# Side chain by side chain across a minibinder's interface with NrdR

The target was the transcriptional repressor NrdR.

Target sequence: MKCPFCGYSESKVVDSRSTEDNMAIRRRRECLECSKRYTTYEKVEDIPILVIKKDSSREFFDKSKVINGLIKSCEKRPVSRQQIEDIASDVEKSISNQMVTEVKSDAIGEMVMEKLKEIDEIAYVRFASVYRQFKDINTFMEEILNLVNKK

Starting minibinder sequence: MKRKNYDEDDINPFTMAEGYAFEAKMVYKKAKKEGMKKQAKRAKKIIKVLEKALRDGDENIQDIGDKAMEKLVPVIVEMMQ

This is the structural model for those sequences.
């Protein structure tokens, strides 16, 4: 690493510790040429993900929008705030693990719906109706019958 | 409720009601095609209530949507018997 004082390219680490938020490693370095000390921070590289909307516009992925949509879908349902936050976090992890720079909004919706269906089928139907997942009448009516026949 | 800052992929009470209206229209078309006059009339009424609330930006759209779906369920059940 280039010394900020003399420009020499090599240093030694004399101390390392996590920052208070555990989001970075703070390192104290000593230049091997001029012996002056300086601090560096090591962070995980943050690669932003773009969401491709139905109108082909792009916006950055925002976990808070997923959470807000789930809050609305789960209104008056026995679904905890923690369960909602866990769904949104799992979706974020799934997108990050694909190691892509862009993802379609429909794909995000499908990930959310799969997880939500496991938790509350009524909230799932509300969510699915927004994305118009039920594009044909037979699919829709079958899902409604499944809800009615649920024991 | 804020209509500003909504986009078509965001989930909110208005986009939910739009989805319900789409689904109610599918039920109406099927009921009408199969000669199920009572079910078609009930579905049409649900559509009208939803579309009015959507046009008006009704603050109670979440409750209106929920009640609309509650009324649509028995229509579907009757059509599939």
């Amino acid at each position: 690493m280039k010394c900020p004082f003399c420009g020499y390219s090599e240093s030694k680490v004399v101390d390392s510790r996590s920052t208070e938020d555990n989001m970075a490693i703070r390192r104290r370095r000593e230049c091997l040429e001029c012996s002056k000390r300086y601090t560096t921070y090591e962070k995980v590289e943050d690669i932003p993900i773009l969401v491709i909307k139905k109108d082909s516009s792009r916006e950055f992925f925002d976990k808070s929008k997923v959470i807000n949509g789930l809050i609305k879908s789960c209104e008056k349902r026995p679904v905890s705030r923690q369960q909602i936050e866990d769904i949104a976090s799992d979706v974020e992890k799934s997108i990050s693990n694909q190691m892509v720079t862009e993802v379609k909004s429909d794909a995000i919706g499908e990930m959310v719906m799969e997880k939500l269906k496991e938790i509350d089928e009524i909230a799932y139907v509300r969510f699915a109706s927004v994305y118009r997942q039920f594009k044909d009448i037979n699919t829709f009516m079958e899902e409604i019958l499944n809800l009615v026949n649920k024991k | 409720m804020k209509r500003k800052n909504y986009d078509e992929d965001d989930i909110n009470p208005f986009t939910m009601a739009e989805g319900y209206a789409f689904e109610a229209k599918m039920v109406y078309k099927k009921a009408k095609k199969e000669g199920m006059k009572k079910q078609a009339k009930r579905a049409k009424k649900i559509i009208k209530v939803l579309e009015k609330a959507l046009r008006d930006g009704d603050e109670n759209i979440q409750d209106i949507g929920d009640k609309a779906m509650e009324k649509l369920v028995p229509v579907i059940v009757e059509m599939m018997q």

Every structure and every effect on binding described here was predicted by computer, and none was measured.

## The N-terminal loop and helix 1

The first candidate carried Glu8Ile, in the binder's N-terminal loop, and the modelled interaction became much stronger. Glu8 had sat near the like charge of target Asp55, whereas isoleucine nestled against target Val66, Phe127 and Tyr131. The loop's other contacts shifted too: binder Arg3 and Lys4 engaged target Gln133, while binder Asp9 and Asp10 gave up salt bridges. Trading charge repulsion for hydrophobic contact probably outweighed those losses. This candidate became the template, the design on which the next swaps were made.

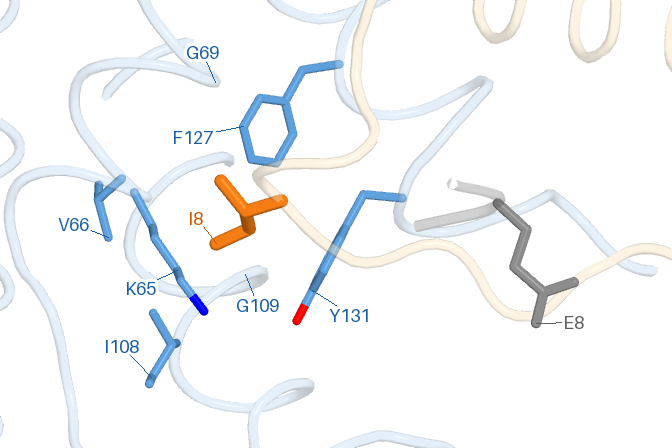
Glu8Ile, with the old binder laid onto the new pose, showing the old side chain in gray, the new one in orange and target residues including Val66, Phe127 and Tyr131 in blue. Only one of the repeated predictions is pictured each time, with dashes for its possible hydrogen bonds; a bond that most other predictions lack is treated as absent in the text.

With Glu23Leu, in helix 1, the modelled interface deteriorated. Glutamate had rested against target Ser129 and Phe140 and formed a hydrogen bond to the serine. Leucine kept both neighbours and also reached target Phe134, but its side chain could not form that bond. The added hydrophobic contact apparently did not repay the polar one, and Glu23 stayed.

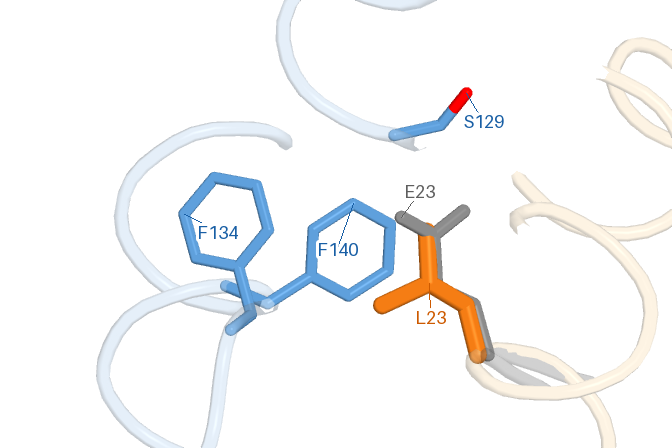
Glu23Leu beside target Ser129, Phe134 and Phe140.

Thr15Lys, near the start of helix 1, weakened the modelled interaction. Both side chains lay against target Val130, and binder Gln62 even gained a hydrogen bond to target Glu75, so the contacts did not explain the result. A long, charged side chain may simply have been a poorer neighbour for valine than compact threonine.

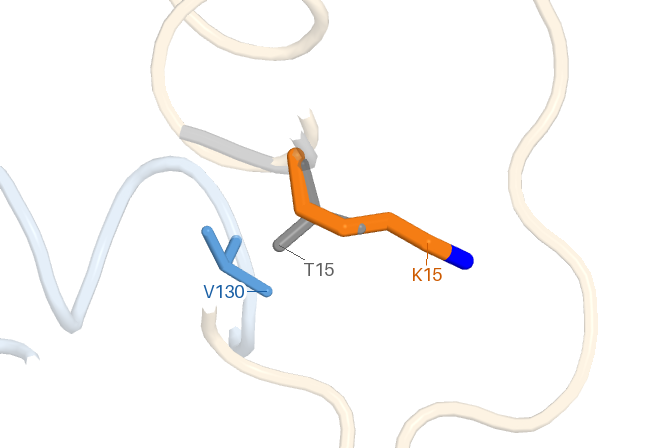
Thr15Lys next to target Val130.

One position along, Met16Ile improved the modelled interface. Isoleucine touched the same target residues as methionine, Arg126 and Val130, and binder Met69 lost contact with target Val125, so no new partner accounted for the gain. One possibility was that the stiffer, branched side chain filled the site while giving up less freedom of movement. The swap joined Ile8 in the template.

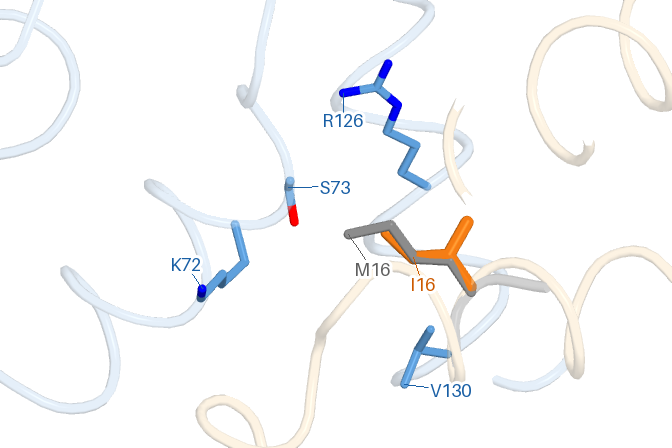
Met16Ile with target Lys72, Ser73, Arg126 and Val130.

The next candidate, Tyr20Trp in helix 1, made the modelled interaction much weaker. Tyrosine had lain against target Arg126 and Ser129. Tryptophan touched target Val125 and Arg126 and formed a hydrogen bond to Ser129, while binder Met26 parted from target Phe134. The larger ring may have fitted only by disturbing the seating of the helix, a cost that a new hydrogen bond would not necessarily cover.

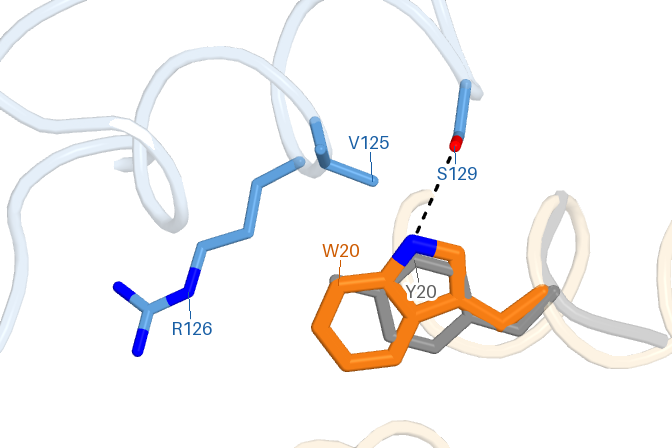
Tyr20Trp among target Val125, Arg126 and Ser129.

## Polar loop residues and the middle of helix 1

Arg3Phe and Asp7Glu, made together in the loop, left the modelled interaction about as strong as the template's. Arg3 had touched target Gln133, and phenylalanine extended that contact to Phe134 and Lys135. Glu7 exchanged aspartate's salt bridge with target Lys53 for hydrogen bonds to target Ser105 and the Lys54 backbone. The broader contact brought no net benefit, and the pair was not kept.

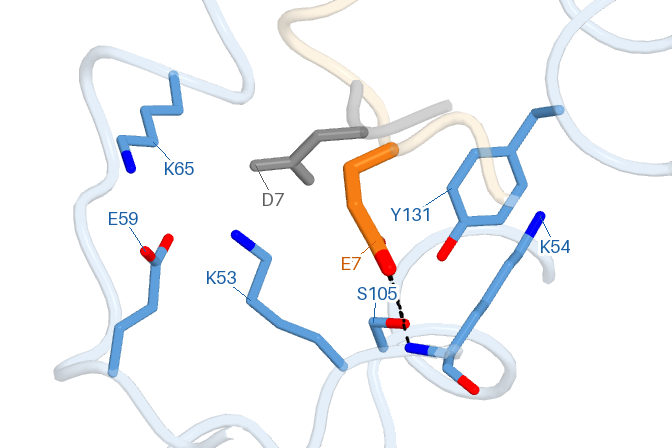
Asp7Glu with nearby target residues including Lys53, Lys54, Glu59 and Ser105.

Phe22Tyr, in helix 1, made no appreciable difference to the modelled interface. Either ring only grazed target Phe134. The position seemed to lie at the rim, where an added hydroxyl could be tolerated without finding anything useful to do.

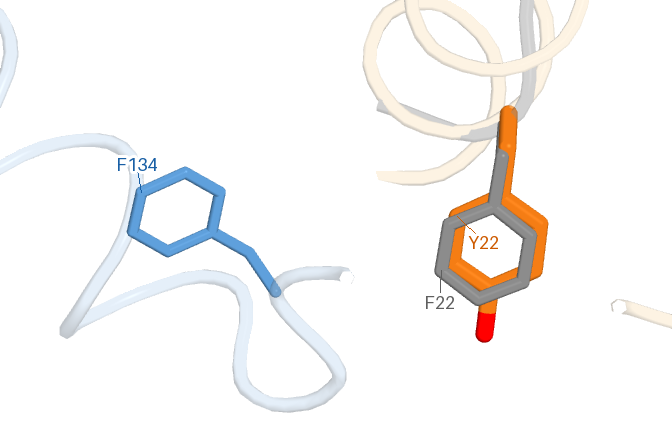
Phe22Tyr near target Phe134.

When Arg3Thr in the loop was combined with Met26Arg in helix 1, the modelled interface deteriorated sharply. Position 3 moved from target Gln133 to Arg132. Met26 had leaned on target Phe134 and Ile137, whereas arginine lay against Asp136 and Ile137 and bonded to the backbone of Phe134 and Asp136. Meanwhile, binder Lys4 and Glu23 lost their hydrogen bonds to target Gln133 and Ser129, respectively. Those losses may have outweighed the new bonds, though neither swap could be blamed alone.

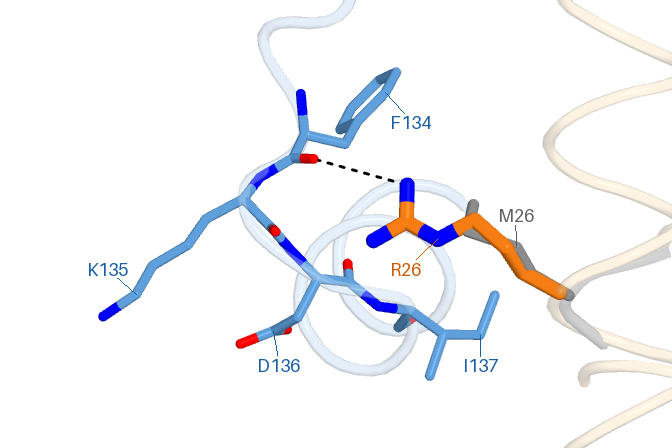
Met26Arg alongside target Phe134, Lys135, Asp136 and Ile137.

After Gly19Ala, also in helix 1, the modelled interaction was essentially unchanged. Glycine had hardly reached target Ser129, and alanine's methyl group met both Ser129 and Val130. Alanine generally suits a helix better than glycine, and there appeared to be room for it, but the template kept Gly19.

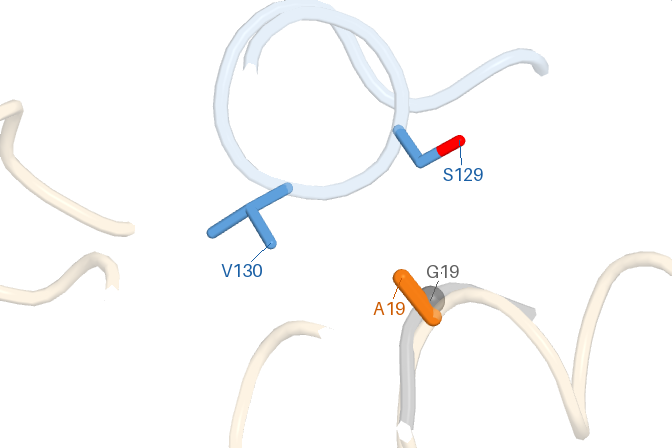
Gly19Ala facing target Ser129 and Val130.

## The loop and the contacting helices

A candidate pairing Asn12Ser in the loop with Asp66Ala in helix 3 gave a far weaker modelled interaction. Asn12 had only brushed target Lys72, but Asp66 had formed a salt bridge with target Arg126. Neither replacement held a lasting contact with the target, and binder Lys30 lost a hydrogen bond to target Asn138. The missing salt bridge was a plausible cause, although the paired swaps left that unproven.

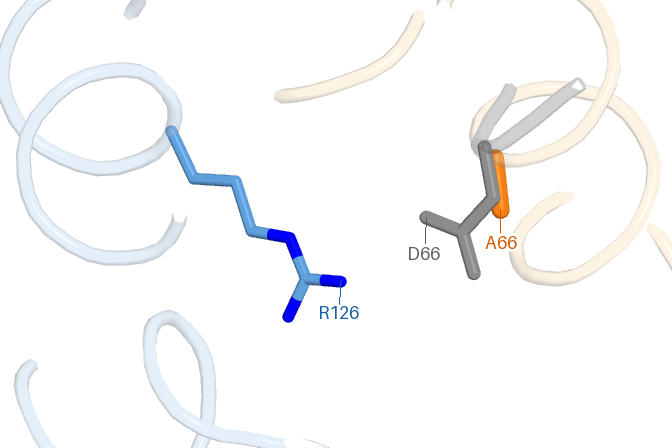
Asp66Ala opposite target Arg126.

Ile8Tyr in the loop and Ile16Pro in helix 1 came next, and the modelled interface deteriorated greatly. The binder could not be placed reliably on the target, so no new contacts could be read. In the template, Ile8 had met target Val66, Phe127 and Tyr131, and Ile16 had met target Arg126 and Val130. Tyrosine may have been too bulky for its site, or proline, which lacks a backbone amide hydrogen, may have distorted the helix.

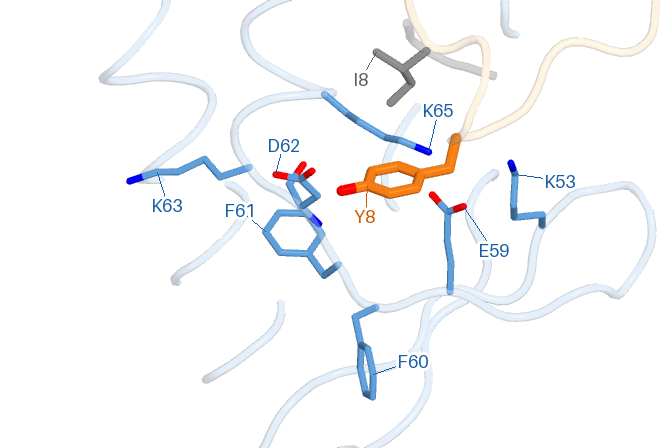
Ile8Tyr, with the variant laid onto the earlier design's pose, near target residues including Lys53, Phe60, Phe61 and Lys65.

Combining Ile8Val with Val27Asn, in helix 1, weakened the modelled interaction a great deal. The shorter Val8 still reached target Phe127 and Tyr131 but no longer Val66. Position 27 remained marginal, skimming target Ile137 and Met141 instead of Ile137 and Phe140. Binder Glu23 also lost its hold on target Ser129. An underfilled hydrophobic site and asparagine's low preference for helices could each have contributed.

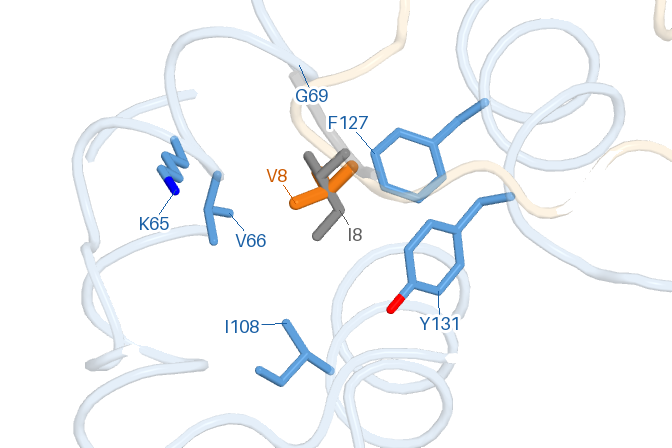
Ile8Val with target residues including Val66, Phe127 and Tyr131.

The modelled interaction got weaker with Glu23Asp, which shortened the helix 1 acid by one carbon. Aspartate preserved the hydrogen bond to target Ser129 and the contact with Phe140, but no longer fitted closely against the serine. Leucine had earlier kept that fit and lost the bond. Together, the candidates suggested that this position needed both glutamate's reach and its polar tip.

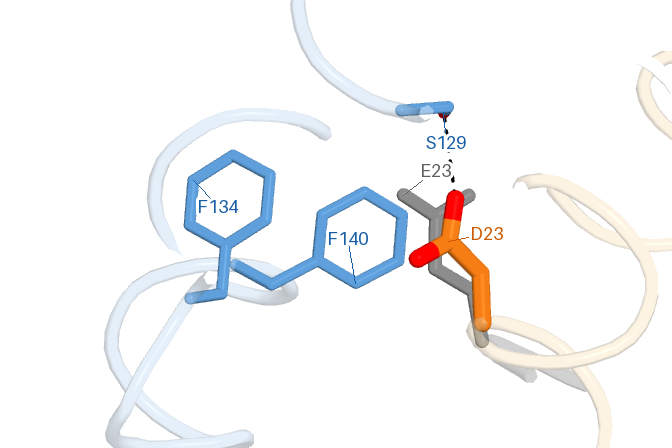
Glu23Asp beside target Ser129, Phe134 and Phe140.

Tried alone, the loop swap Asp7Glu left the modelled interface about level with the template. Aspartate had formed a salt bridge with target Lys53 while sitting near the like charge of target Glu59. Glutamate lost both the bridge and the repulsion, still touched Lys53, and formed hydrogen bonds to target Ser105 and the Lys54 backbone. The exchange appeared to be an even one, and the template stayed as it was.

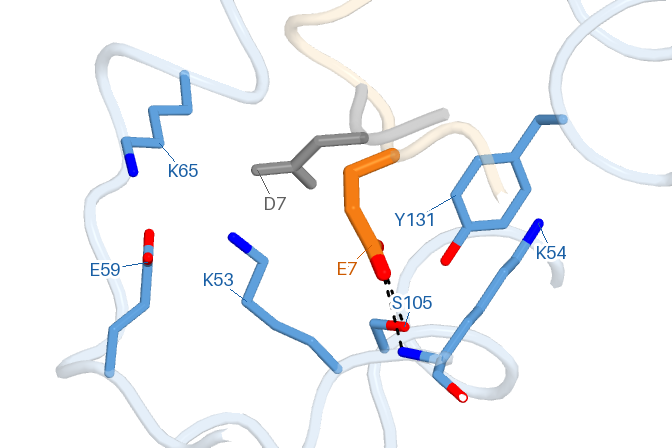
Asp7Glu among target residues including Lys53, Lys54, Glu59 and Ser105.

Glu23Phe put an aromatic ring in helix 1, and the modelled interface deteriorated. Like leucine, phenylalanine contacted target Ser129, Phe134 and Phe140 without glutamate's hydrogen bond. The backbone of binder Ile16 gained a bond to Ser129, but binder Arg3 and Met26 lost contact with target Gln133 and Phe134, respectively. Aromatic neighbours were apparently not enough to make this a site for a hydrophobic residue.

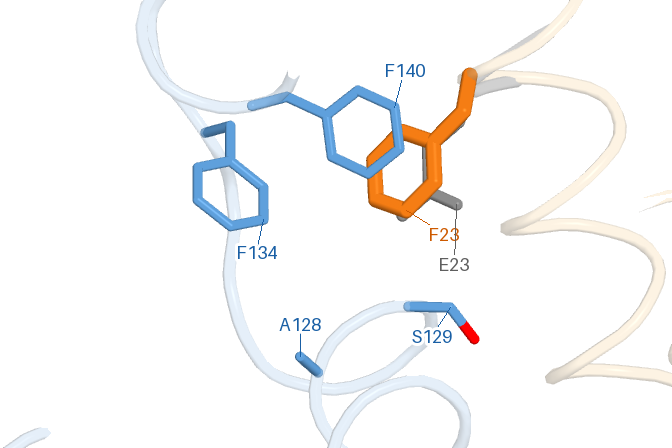
Glu23Phe with target Ala128, Ser129, Phe134 and Phe140.

A turn further along the helix, Met26Ala had little effect on the modelled interaction. Alanine retained methionine's contact with target Ile137 and dropped the one with Phe134. Elsewhere, binder Lys30 left Ile137 and binder Met69 reached target Val125. The long side chain seemed dispensable, so its absence alone was unlikely to explain the earlier result with Arg3Thr and Met26Arg. The swap was not carried forward.

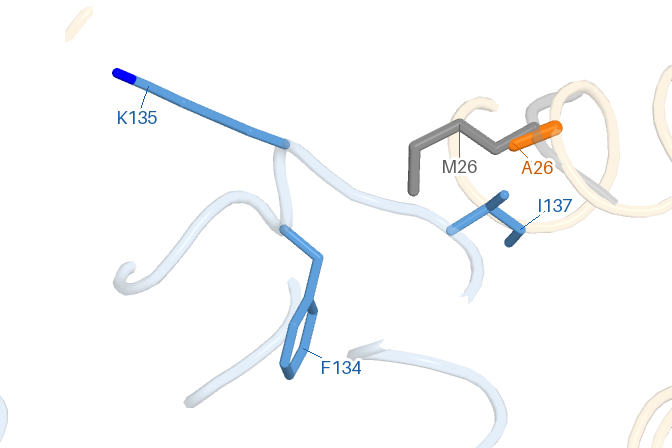
Met26Ala near target Phe134, Lys135 and Ile137.

## Helix 3 and the loop's hydrophobic site

Asp7Glu in the loop was then paired with Gln62Leu in helix 3, and the modelled interaction got stronger. Glu7 again bonded to target Ser105 and the Lys54 backbone. Gln62 had made only glancing contact with target Glu75 and Arg126, whereas leucine settled against both, and binder Met69 gained contact with target Val125.

Because Asp7Glu alone had been neutral on the same template, the gain most likely came from Gln62Leu, by itself or in concert with Glu7. Glutamate and arginine carry their charges on hydrocarbon stems, which may have offered leucine a suitable surface. Both swaps entered the template.

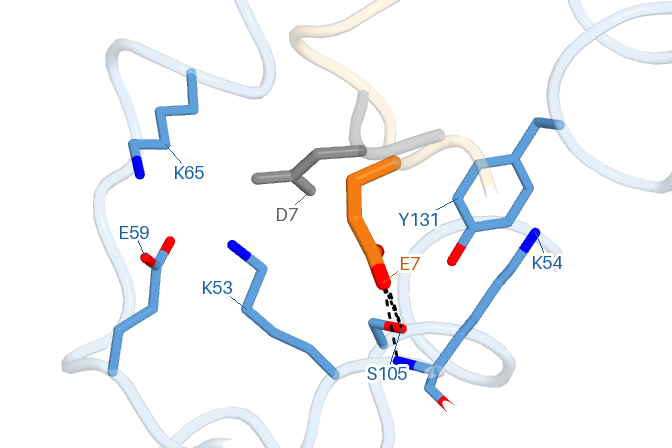
Asp7Glu shown with target residues including Lys53, Lys54 and Ser105.

With Asp66Pro, in helix 3, the modelled interface deteriorated severely. The salt bridge to target Arg126 gave way to a faint touch. Binder Tyr20 and Leu62 also lost contact with that arginine, and Tyr20 came away from target Val125. Both candidates that removed Asp66 had now fared far worse, which supported a role for the salt bridge, although proline may also have bent the helix.

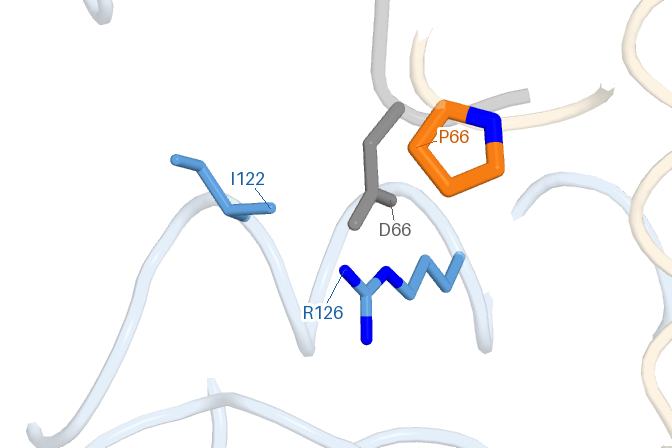
Asp66Pro with target Ile122 and Arg126.

Ile8Met in the loop, together with Val27Arg in helix 1, weakened the modelled interaction. Methionine kept isoleucine's target partners, Val66, Phe127 and Tyr131, and added Ile108 and Val112. Arginine touched target Ile137, as valine had. However, binder Met26 lost Ile137, and binder Glu23 lost its hydrogen bond and close fit with target Ser129. Disturbance along helix 1 may have outweighed methionine's longer reach, but the effects of the swaps could not be separated.

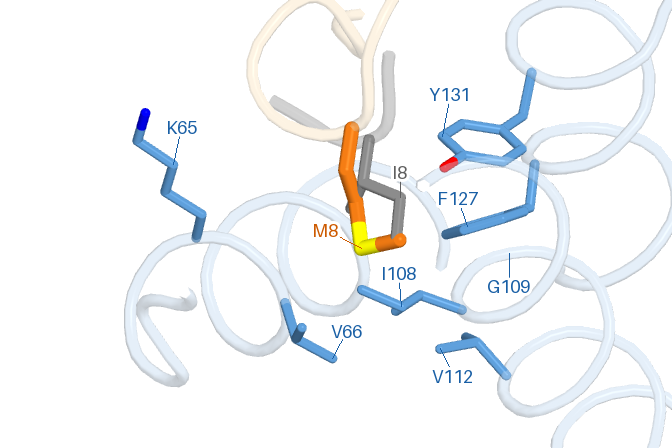
Ile8Met among target residues including Val66, Ile108, Val112, Phe127 and Tyr131.

## The interface as a whole

The best design overall carried Asp7Glu, Glu8Ile, Met16Ile and Gln62Leu. Its modelled interaction was much stronger than that of the starting design, and its interface was predicted with confidence.

Final minibinder sequence: MKRKNYEIDDINPFTIAEGYAFEAKMVYKKAKKEGMKKQAKRAKKIIKVLEKALRDGDENILDIGDKAMEKLVPVIVEMMQ

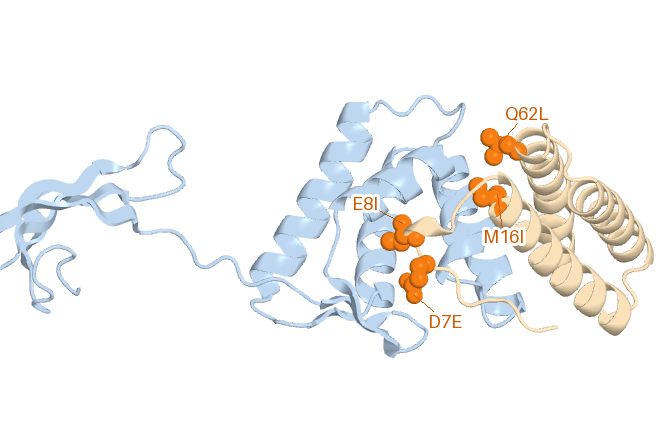
The whole final complex, with the target in pale blue, the binder in pale orange and the side chains that differ from the start as orange spheres.

In the binder's loop, the predictions favored a hydrophobic side chain at position 8, facing target Val66, Phe127 and Tyr131. Isoleucine there gave the one large gain, while valine, methionine and tyrosine were tried only alongside other swaps. Either acid served at position 7.

Along helix 1, they favored threonine over lysine at 15 and isoleucine over methionine at 16, both against target Val130. They also favored tyrosine over tryptophan at 20, and a glutamate at 23 that could both touch and hydrogen bond to target Ser129. Positions 19, 22 and 26 tolerated the single swaps tried without benefiting.

On helix 3, they favored meeting target Arg126 with a hydrophobic leucine at 62 and an acidic aspartate at 66. Binder Met69, Val73, Ile76, Val77, Met79 and Met80 covered a hydrophobic target surface that included Phe140, Met141, Ile144, Leu145 and Val148, although no swap tested them.

The predictions argued against an acid at 8, a shorter or purely hydrophobic side chain at 23, and candidates that removed Asp66 or put proline in a contacting helix. They also gave little reason to pursue extra contacts for their own sake, since several candidates gained new ones, lost established ones and had a weaker modelled interaction.